The target is 30S ribosomal protein S8 from Cyanidioschyzon merolae.

Target sequence: MNYILNSFINRINVIKKKNVPSFLVTYSPIILDLLHLLLHEGFIIKISIVDHSNILIHLNPNCKFQLKLFKKTFNIKNIKKKYFSLIFSTSKGFFFEDYYCFKNIPKGKPMFIIIHEK

Starting binder sequence: QSLVDVMYSFLRAINSKKFFSLLIEVLKGDPKAEEAYKKLKEYVEKSNDPEMKEHFKLFDYLVKNGKLSKKERKFLYKAAERAYRIRKNNQ

Computed backbone of the complex, before any changes:
């Protein structure tokens, strides 16, 4: 589980830093759930099913961001010149912290941080 | 599904950084909120975007009828702030 997430995080961050407009990932239910959240919010503009095993992800060229796994030791003070959003993992999927708290979804845990560049 | 959930889902349909900057000021509820509301309404009325006009009607209904709790306002504020950060500048 963490291997799949770490691989995806590293790849999307490298692709975004290089301003490459799209990239392929191997299908995974957990990655697809995360992608749908990112698509809903506009970090991703399109997801295309390429074949039985692969998804083409089209990034928003006007939105610079960095994705990280949440760690309890994460020091958010070091990113005060940037904006960030916590993403919670629940039995119903991934949600941003504000929606998670608003809906009082039970037993969620913070799993990702997404950092917005100006 | 509540009206606030409908409003939240509408936020992704709007592709205007200016719309969200005005919405954020309205949702803050500070002394400038009434002025920001007038500017938002004017911006929407001059728009040729039927999605924006439809979503504003829902927002206007919620505000005018006192249907936004403090918790709902805070949630919509954060969602609008996120949308502002990821949208293209409209000039």
């Amino acid at each position: 589980m963490n291997y799949i997430l770490n691989s995806f995080i590293n790849r999307i961050n490298v692709i975004k830093k290089k301003n490459v407009p799209s990239f392929l990932v191997t299908y995974s239910p957990i990655i697809l759930d995360l992608l749908h959240l990112l698509l809903h919010e506009g970090f991703i503009i399109k997801i295309s099913i390429v074949d039985h095993s692969n998804i083409l992800i089209h990034l928003n060229p006007n939105c610079k961001f960095q994705l990280k796994l949440f760690k309890k030791t994460f020091n958010i003070k070091n990113i005060k010149k940037k904006y960030f959003s916590l993403i919670f993992s629940t039995s119903k999927g991934f949600f941003f912290e504000d929606y998670y708290c608003f809906k009082n979804i039970p037993k969620g845990k913070p799993m990702f941080i997404i950092i917005h560049e100006k | 599904q509540s009206l606030v959930d409908v409003m939240y889902s509408f936020l992704r349909a709007i592709n205007s950084k200016k719309f969200f900057s005005l919405l954020i000021e309205v949702l803050k509820g500070d002394p400038k909120a009434e002025e920001a509301y007038k500017k938002l309404k004017e911006y929407v009325e001059k728009s040729n975007d039927p999605e924006m006009k439809e979503h504003f009607k829902l927002f206007d209904y919620l505000v005018k009828n006192g249907k936004l709790s403090k918790k709902e306002r805070k949630f919509l504020y954060k969602a609008a702030e996120r949308a502002y950060r990821i949208r293209k500048n409209n000039q």

All structures and binding outcomes here are computed predictions, and none has been measured experimentally.

## Step 1: D5G

Problem. D5, in the binder's first helix, forms a salt bridge with target K103. What does D5G do?

Solution. The variant is predicted to bind worse and has no reliable pose. Glycine cannot form the salt bridge and may also loosen the helix.

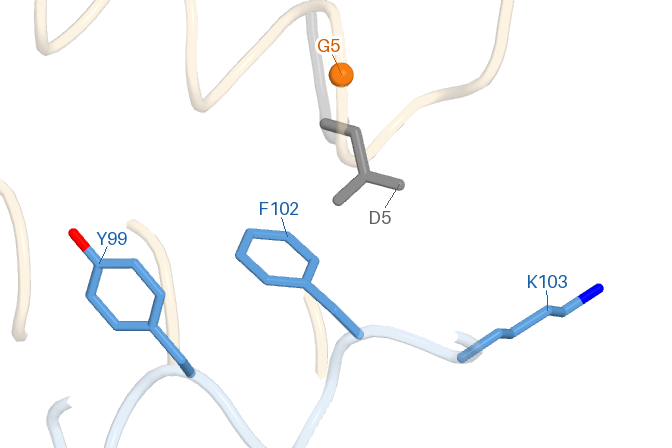
D5G near target Y99, F102 and K103, with the old side chain gray, the new one orange and target residues blue. Dashes in these pictures mark polar contacts in a single prediction; only those that persist from model to model count as bonds in the text.

## Step 2: R87F

Problem. Binder loop residue R87 only grazes target E41. How does R87F fare?

Solution. The predicted effect is negative, and the binder's placement becomes uncertain. A positive charge near E41 may matter even with little direct contact.

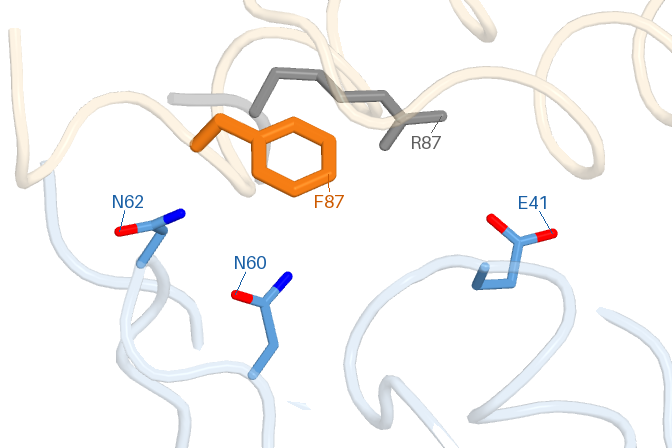
R87F near target E41, N60 and N62.

## Step 3: R87T

Problem. R87T puts a small polar residue at the same spot beside target E41. What follows?

Solution. Predicted binding is reduced, again without a dependable pose. The ring's bulk is therefore unlikely to be the whole explanation for step 2.

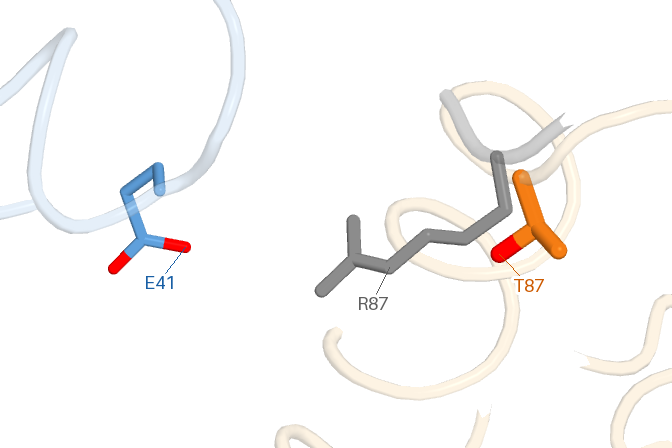
R87T near target E41.

## Step 4: K88V

Problem. Binder K88, in a loop, rests against target N62. Does K88V change anything?

Solution. Predicted binding is essentially unchanged. V88 makes no lasting target contact, and binder Y8 leaves target H40, so these contacts seem dispensable in this pose.

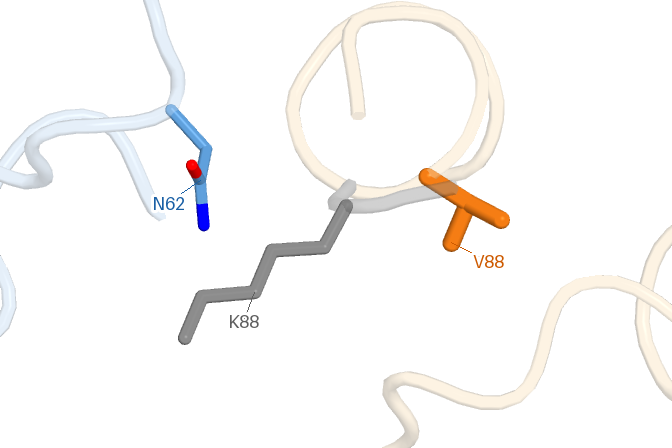
K88V near target N62.

## Step 5: S9A

Problem. S9, in the binder's first helix, just brushes target H40. What is the effect of S9A?

Solution. This variant is predicted to bind worse, with no convincing pose. So faint a contact does not explain the result.

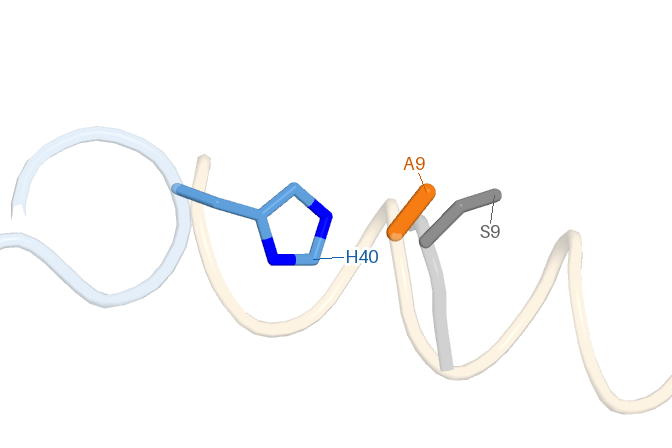
S9A near target H40.

## Step 6: R87M

Problem. R87M offers a long, flexible, neutral side chain where arginine skims target E41. How does it compare?

Solution. The predicted effect is negative, and no pose can be trusted. Phenylalanine, threonine and methionine differ in shape but all lack charge, which suggests that arginine's charge is what counts.

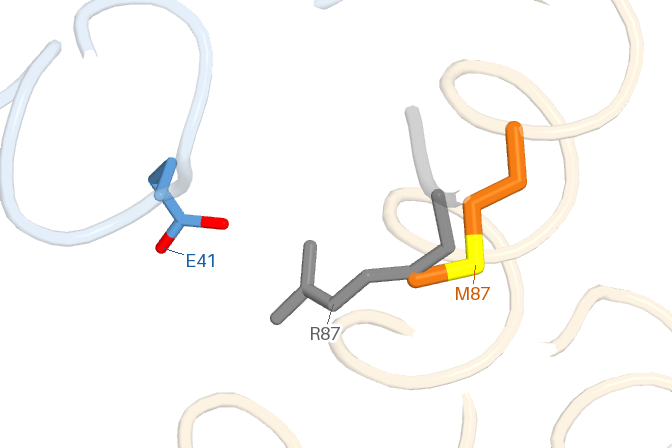
R87M near target E41, with the two designs superimposed.

## Step 7: L11R

Problem. L11, in the binder's first helix, has no stable contact with the target. What does L11R do?

Solution. Predicted binding is greatly improved, and this design becomes the current lead. R11 hydrogen bonds to target H40, including its backbone, and packs against E41. Arginine's reach and hydrogen bond donors probably suit this polar, acidic patch.

The pose also shifts. Binder N15 gains hydrogen bonds to target N60 and N62, and binder V4 meets Y99. Meanwhile binder D5 loses its salt bridge to K103, and binder Y8 lets go of E41 and Y99.

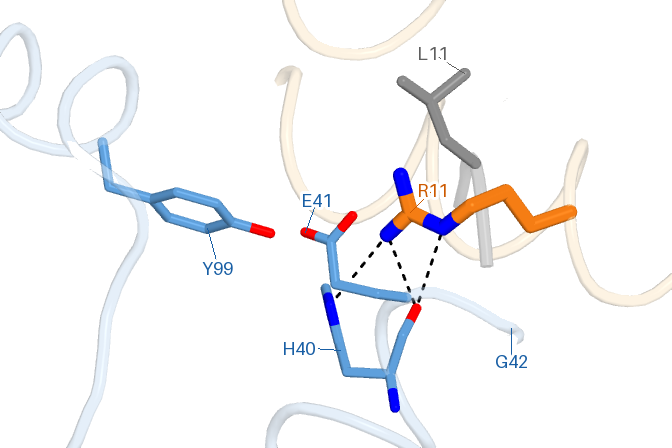
L11R near target H40, E41, G42 and Y99, with the two designs superimposed.

## Step 8: E72V

Problem. In the current lead, E72 of the binder's fifth helix makes no persistent target contact. What comes of E72V?

Solution. The variant is predicted to bind much worse, although V72 and binder L3 both now touch target F102. The contacts do not account for this. Lost charge or valine's poor fit to helices may be responsible.

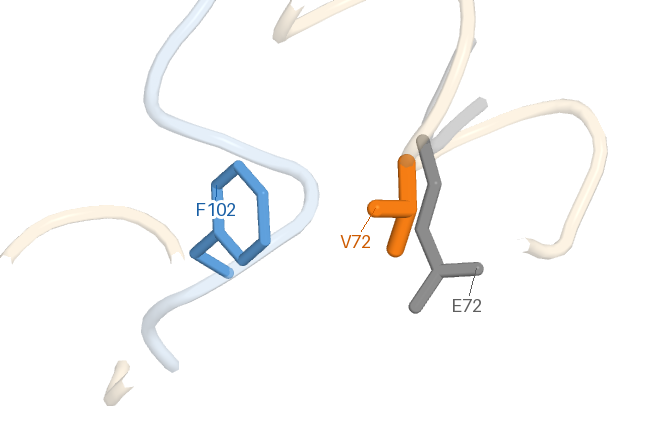
E72V near target F102.

## Step 9: R87F

Problem. Binder R87 now lies lightly against target G42, N62 and C63. How does R87F fare in this setting?

Solution. Predicted binding is reduced. F87 packs against target N62, while binder L3 and Y8 reach target F102 and L39. However, binder R11 loses a hydrogen bond to H40, and binder N15 loses those to N60 and N62. The added packing apparently cannot replace them.

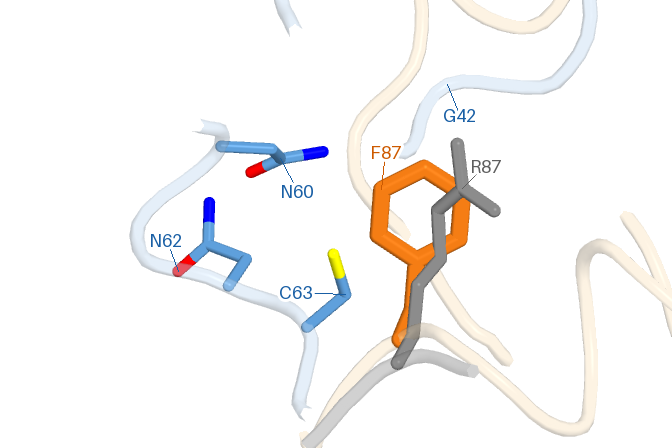
R87F near target G42, N60, N62 and C63.

## Step 10: F75Y

Problem. F75, in the binder's fifth helix, lies against target D98, Y99, C101 and F102. What does the extra hydroxyl of F75Y do?

Solution. Predicted binding stays about level, and the current lead keeps F75. Y75 retains only D98 and F102, so either ring seems acceptable, with no evident benefit from the hydroxyl.

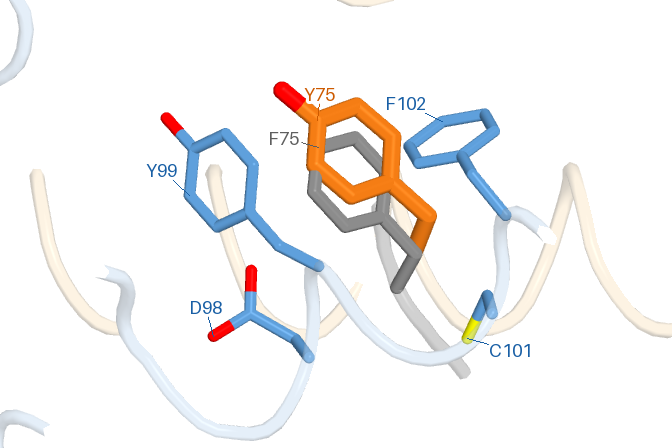
F75Y near target D98, Y99, C101 and F102.

## Step 11: V4I

Problem. V4, in the binder's first helix, packs against target Y99 and F102. How does V4I compare?

Solution. The design is predicted to bind better and becomes the current lead, carrying V4I/L11R. I4 touches the same two aromatic residues, and its extra carbon probably fills the space against them more snugly.

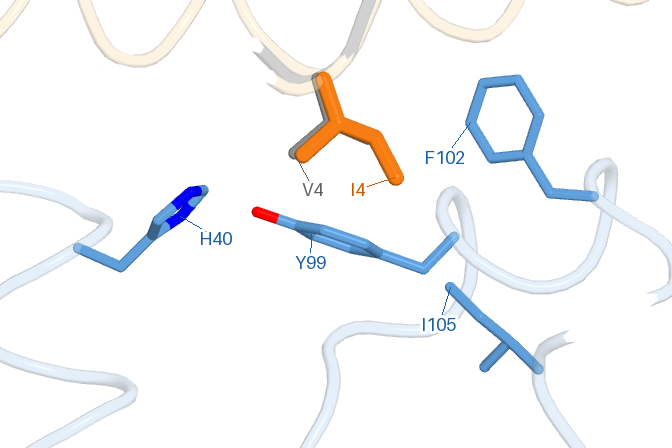
V4I near target H40, Y99, F102 and I105.

## Step 12: R11I

Problem. Binder R11 hydrogen bonds to target H40 and leans on E41. What happens with R11I?

Solution. The predicted effect is strongly negative. I11 has no consistent target contact, binder N15 loses its hydrogen bonds, and binder I4 leaves target Y99. Binder D5 bonds to target Y99 and K103, and binder Y8 to E41. This resembles the starting interface, suggesting that R11 holds the shifted pose.

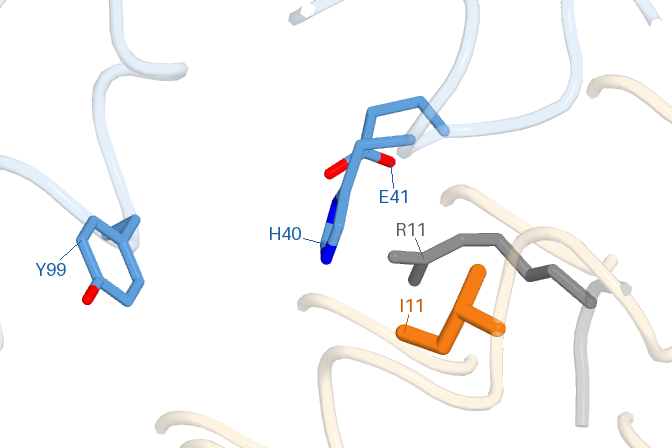
R11I near target H40, E41 and Y99.

## Step 13: I86W

Problem. I86, in the binder's fifth helix, sits against target F43, C63 and H116 and shares a backbone hydrogen bond with K64. What does I86W do?

Solution. Predicted binding is sharply reduced. W86 keeps the backbone bond, F43 and H116, and adds target F65, F84, I114 and I115, while binder R87 takes over C63. Despite the wider contact, tryptophan may be too bulky to fit without strain.

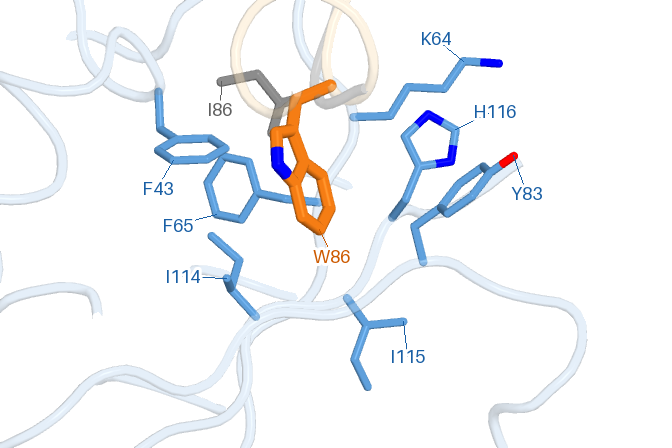
I86W near target F43, F65, I114, I115 and H116.

## Step 14: R11Y

Problem. R11Y places an aromatic ring with a hydroxyl where arginine engages target H40 and E41. What is the result?

Solution. The variant is predicted to bind far worse. Like leucine and isoleucine, Y11 finds no lasting hold on the target. The position appears to need arginine's reach and charged tip.

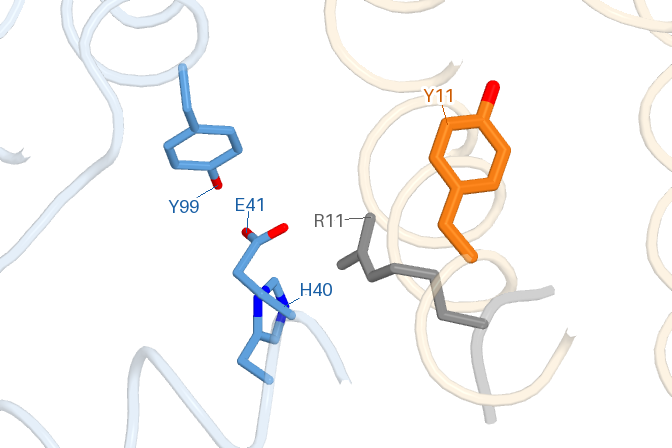
R11Y near target H40, E41 and Y99.

## Step 15: K88R

Problem. Binder K88 now packs against target N62, hydrogen bonds to the backbones of P61 and N62, and sits near the similarly charged K16. Does K88R matter?

Solution. The predicted effect is neutral, so K88 stays. R88 preserves those contacts and adds packing against target K64, but any repulsion from K16 presumably remains.

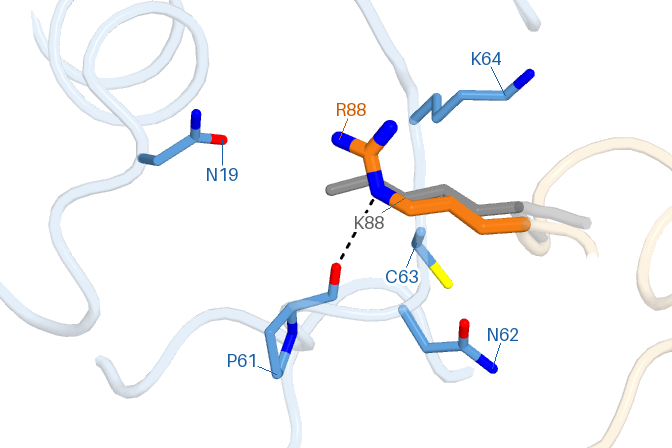
K88R near target P61, N62, C63 and K64.

## Step 16: R82S

Problem. R82, in the binder's fifth helix, forms salt bridges with target E41 and D98 and packs against F96. How does R82S fare?

Solution. Predicted binding is heavily reduced, and no reliable pose emerges. Serine is too short to span the acids and has no charge, so the swap probably removes a central anchor.

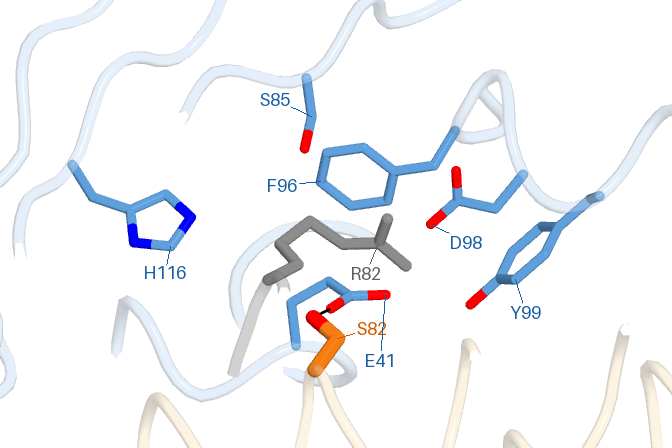
R82S near target E41, F96 and D98.

## Step 17: N15S

Problem. Binder loop residue N15 hydrogen bonds to target N60, packs against N62 and bonds to it through a backbone group. What does N15S do?

Solution. The predicted effect is negative. S15 keeps only the backbone bond to N62, and new packing between binder L3 and target F102 does not compensate. Serine is probably too short to replace the amide.

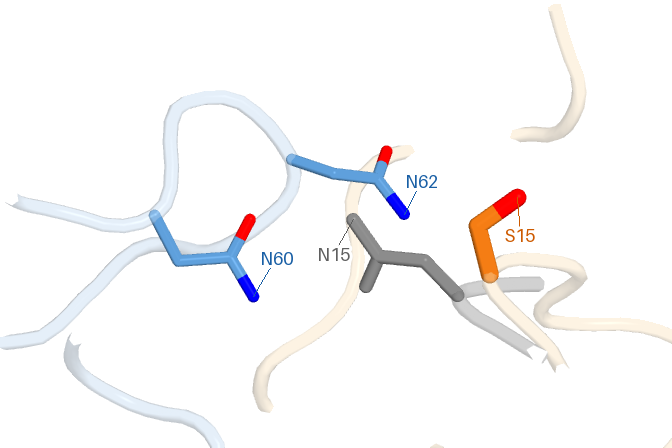
N15S near target N60 and N62.

## What the target wants

The best design carries V4I/L11R. It is predicted to bind far better than the start, with a confidently modelled interface.

Final binder sequence: QSLIDVMYSFRRAINSKKFFSLLIEVLKGDPKAEEAYKKLKEYVEKSNDPEMKEHFKLFDYLVKNGKLSKKERKFLYKAAERAYRIRKNNQ

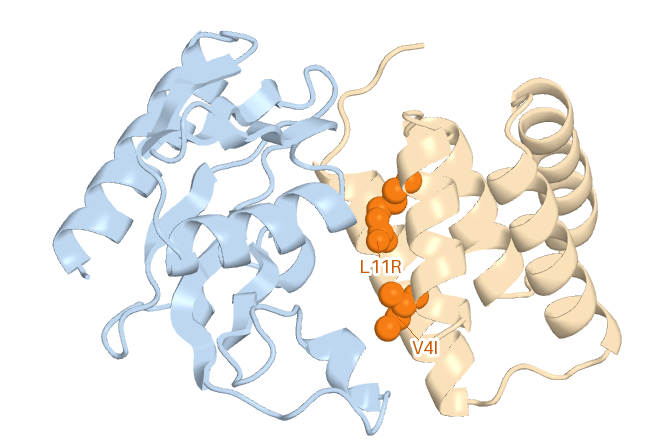
The final complex, with the target pale blue, the binder pale orange and the changed side chains as orange spheres.

The predictions favor two arginine anchors on the binder: R11 at target H40 and E41, and R82 between target E41 and D98. Around target Y99 and F102, they favor isoleucine over valine at binder position 4 and accept either phenylalanine or tyrosine at 75. Binder position 15 suits an amide that reaches target N60 and N62, while 86 suits a moderately sized hydrophobic residue against target F43, C63 and H116. Position 88 tolerates the swaps tried.

The predictions disfavor neutral replacements for binder R11, R82 and R87, tryptophan at 86, valine at 72 and serine at 15. They also disfavor D5G and S9A, though only the starting design was tested with those. Extra hydrophobic contact alone does not ensure better predicted binding, and it is best added where it leaves the polar anchors intact.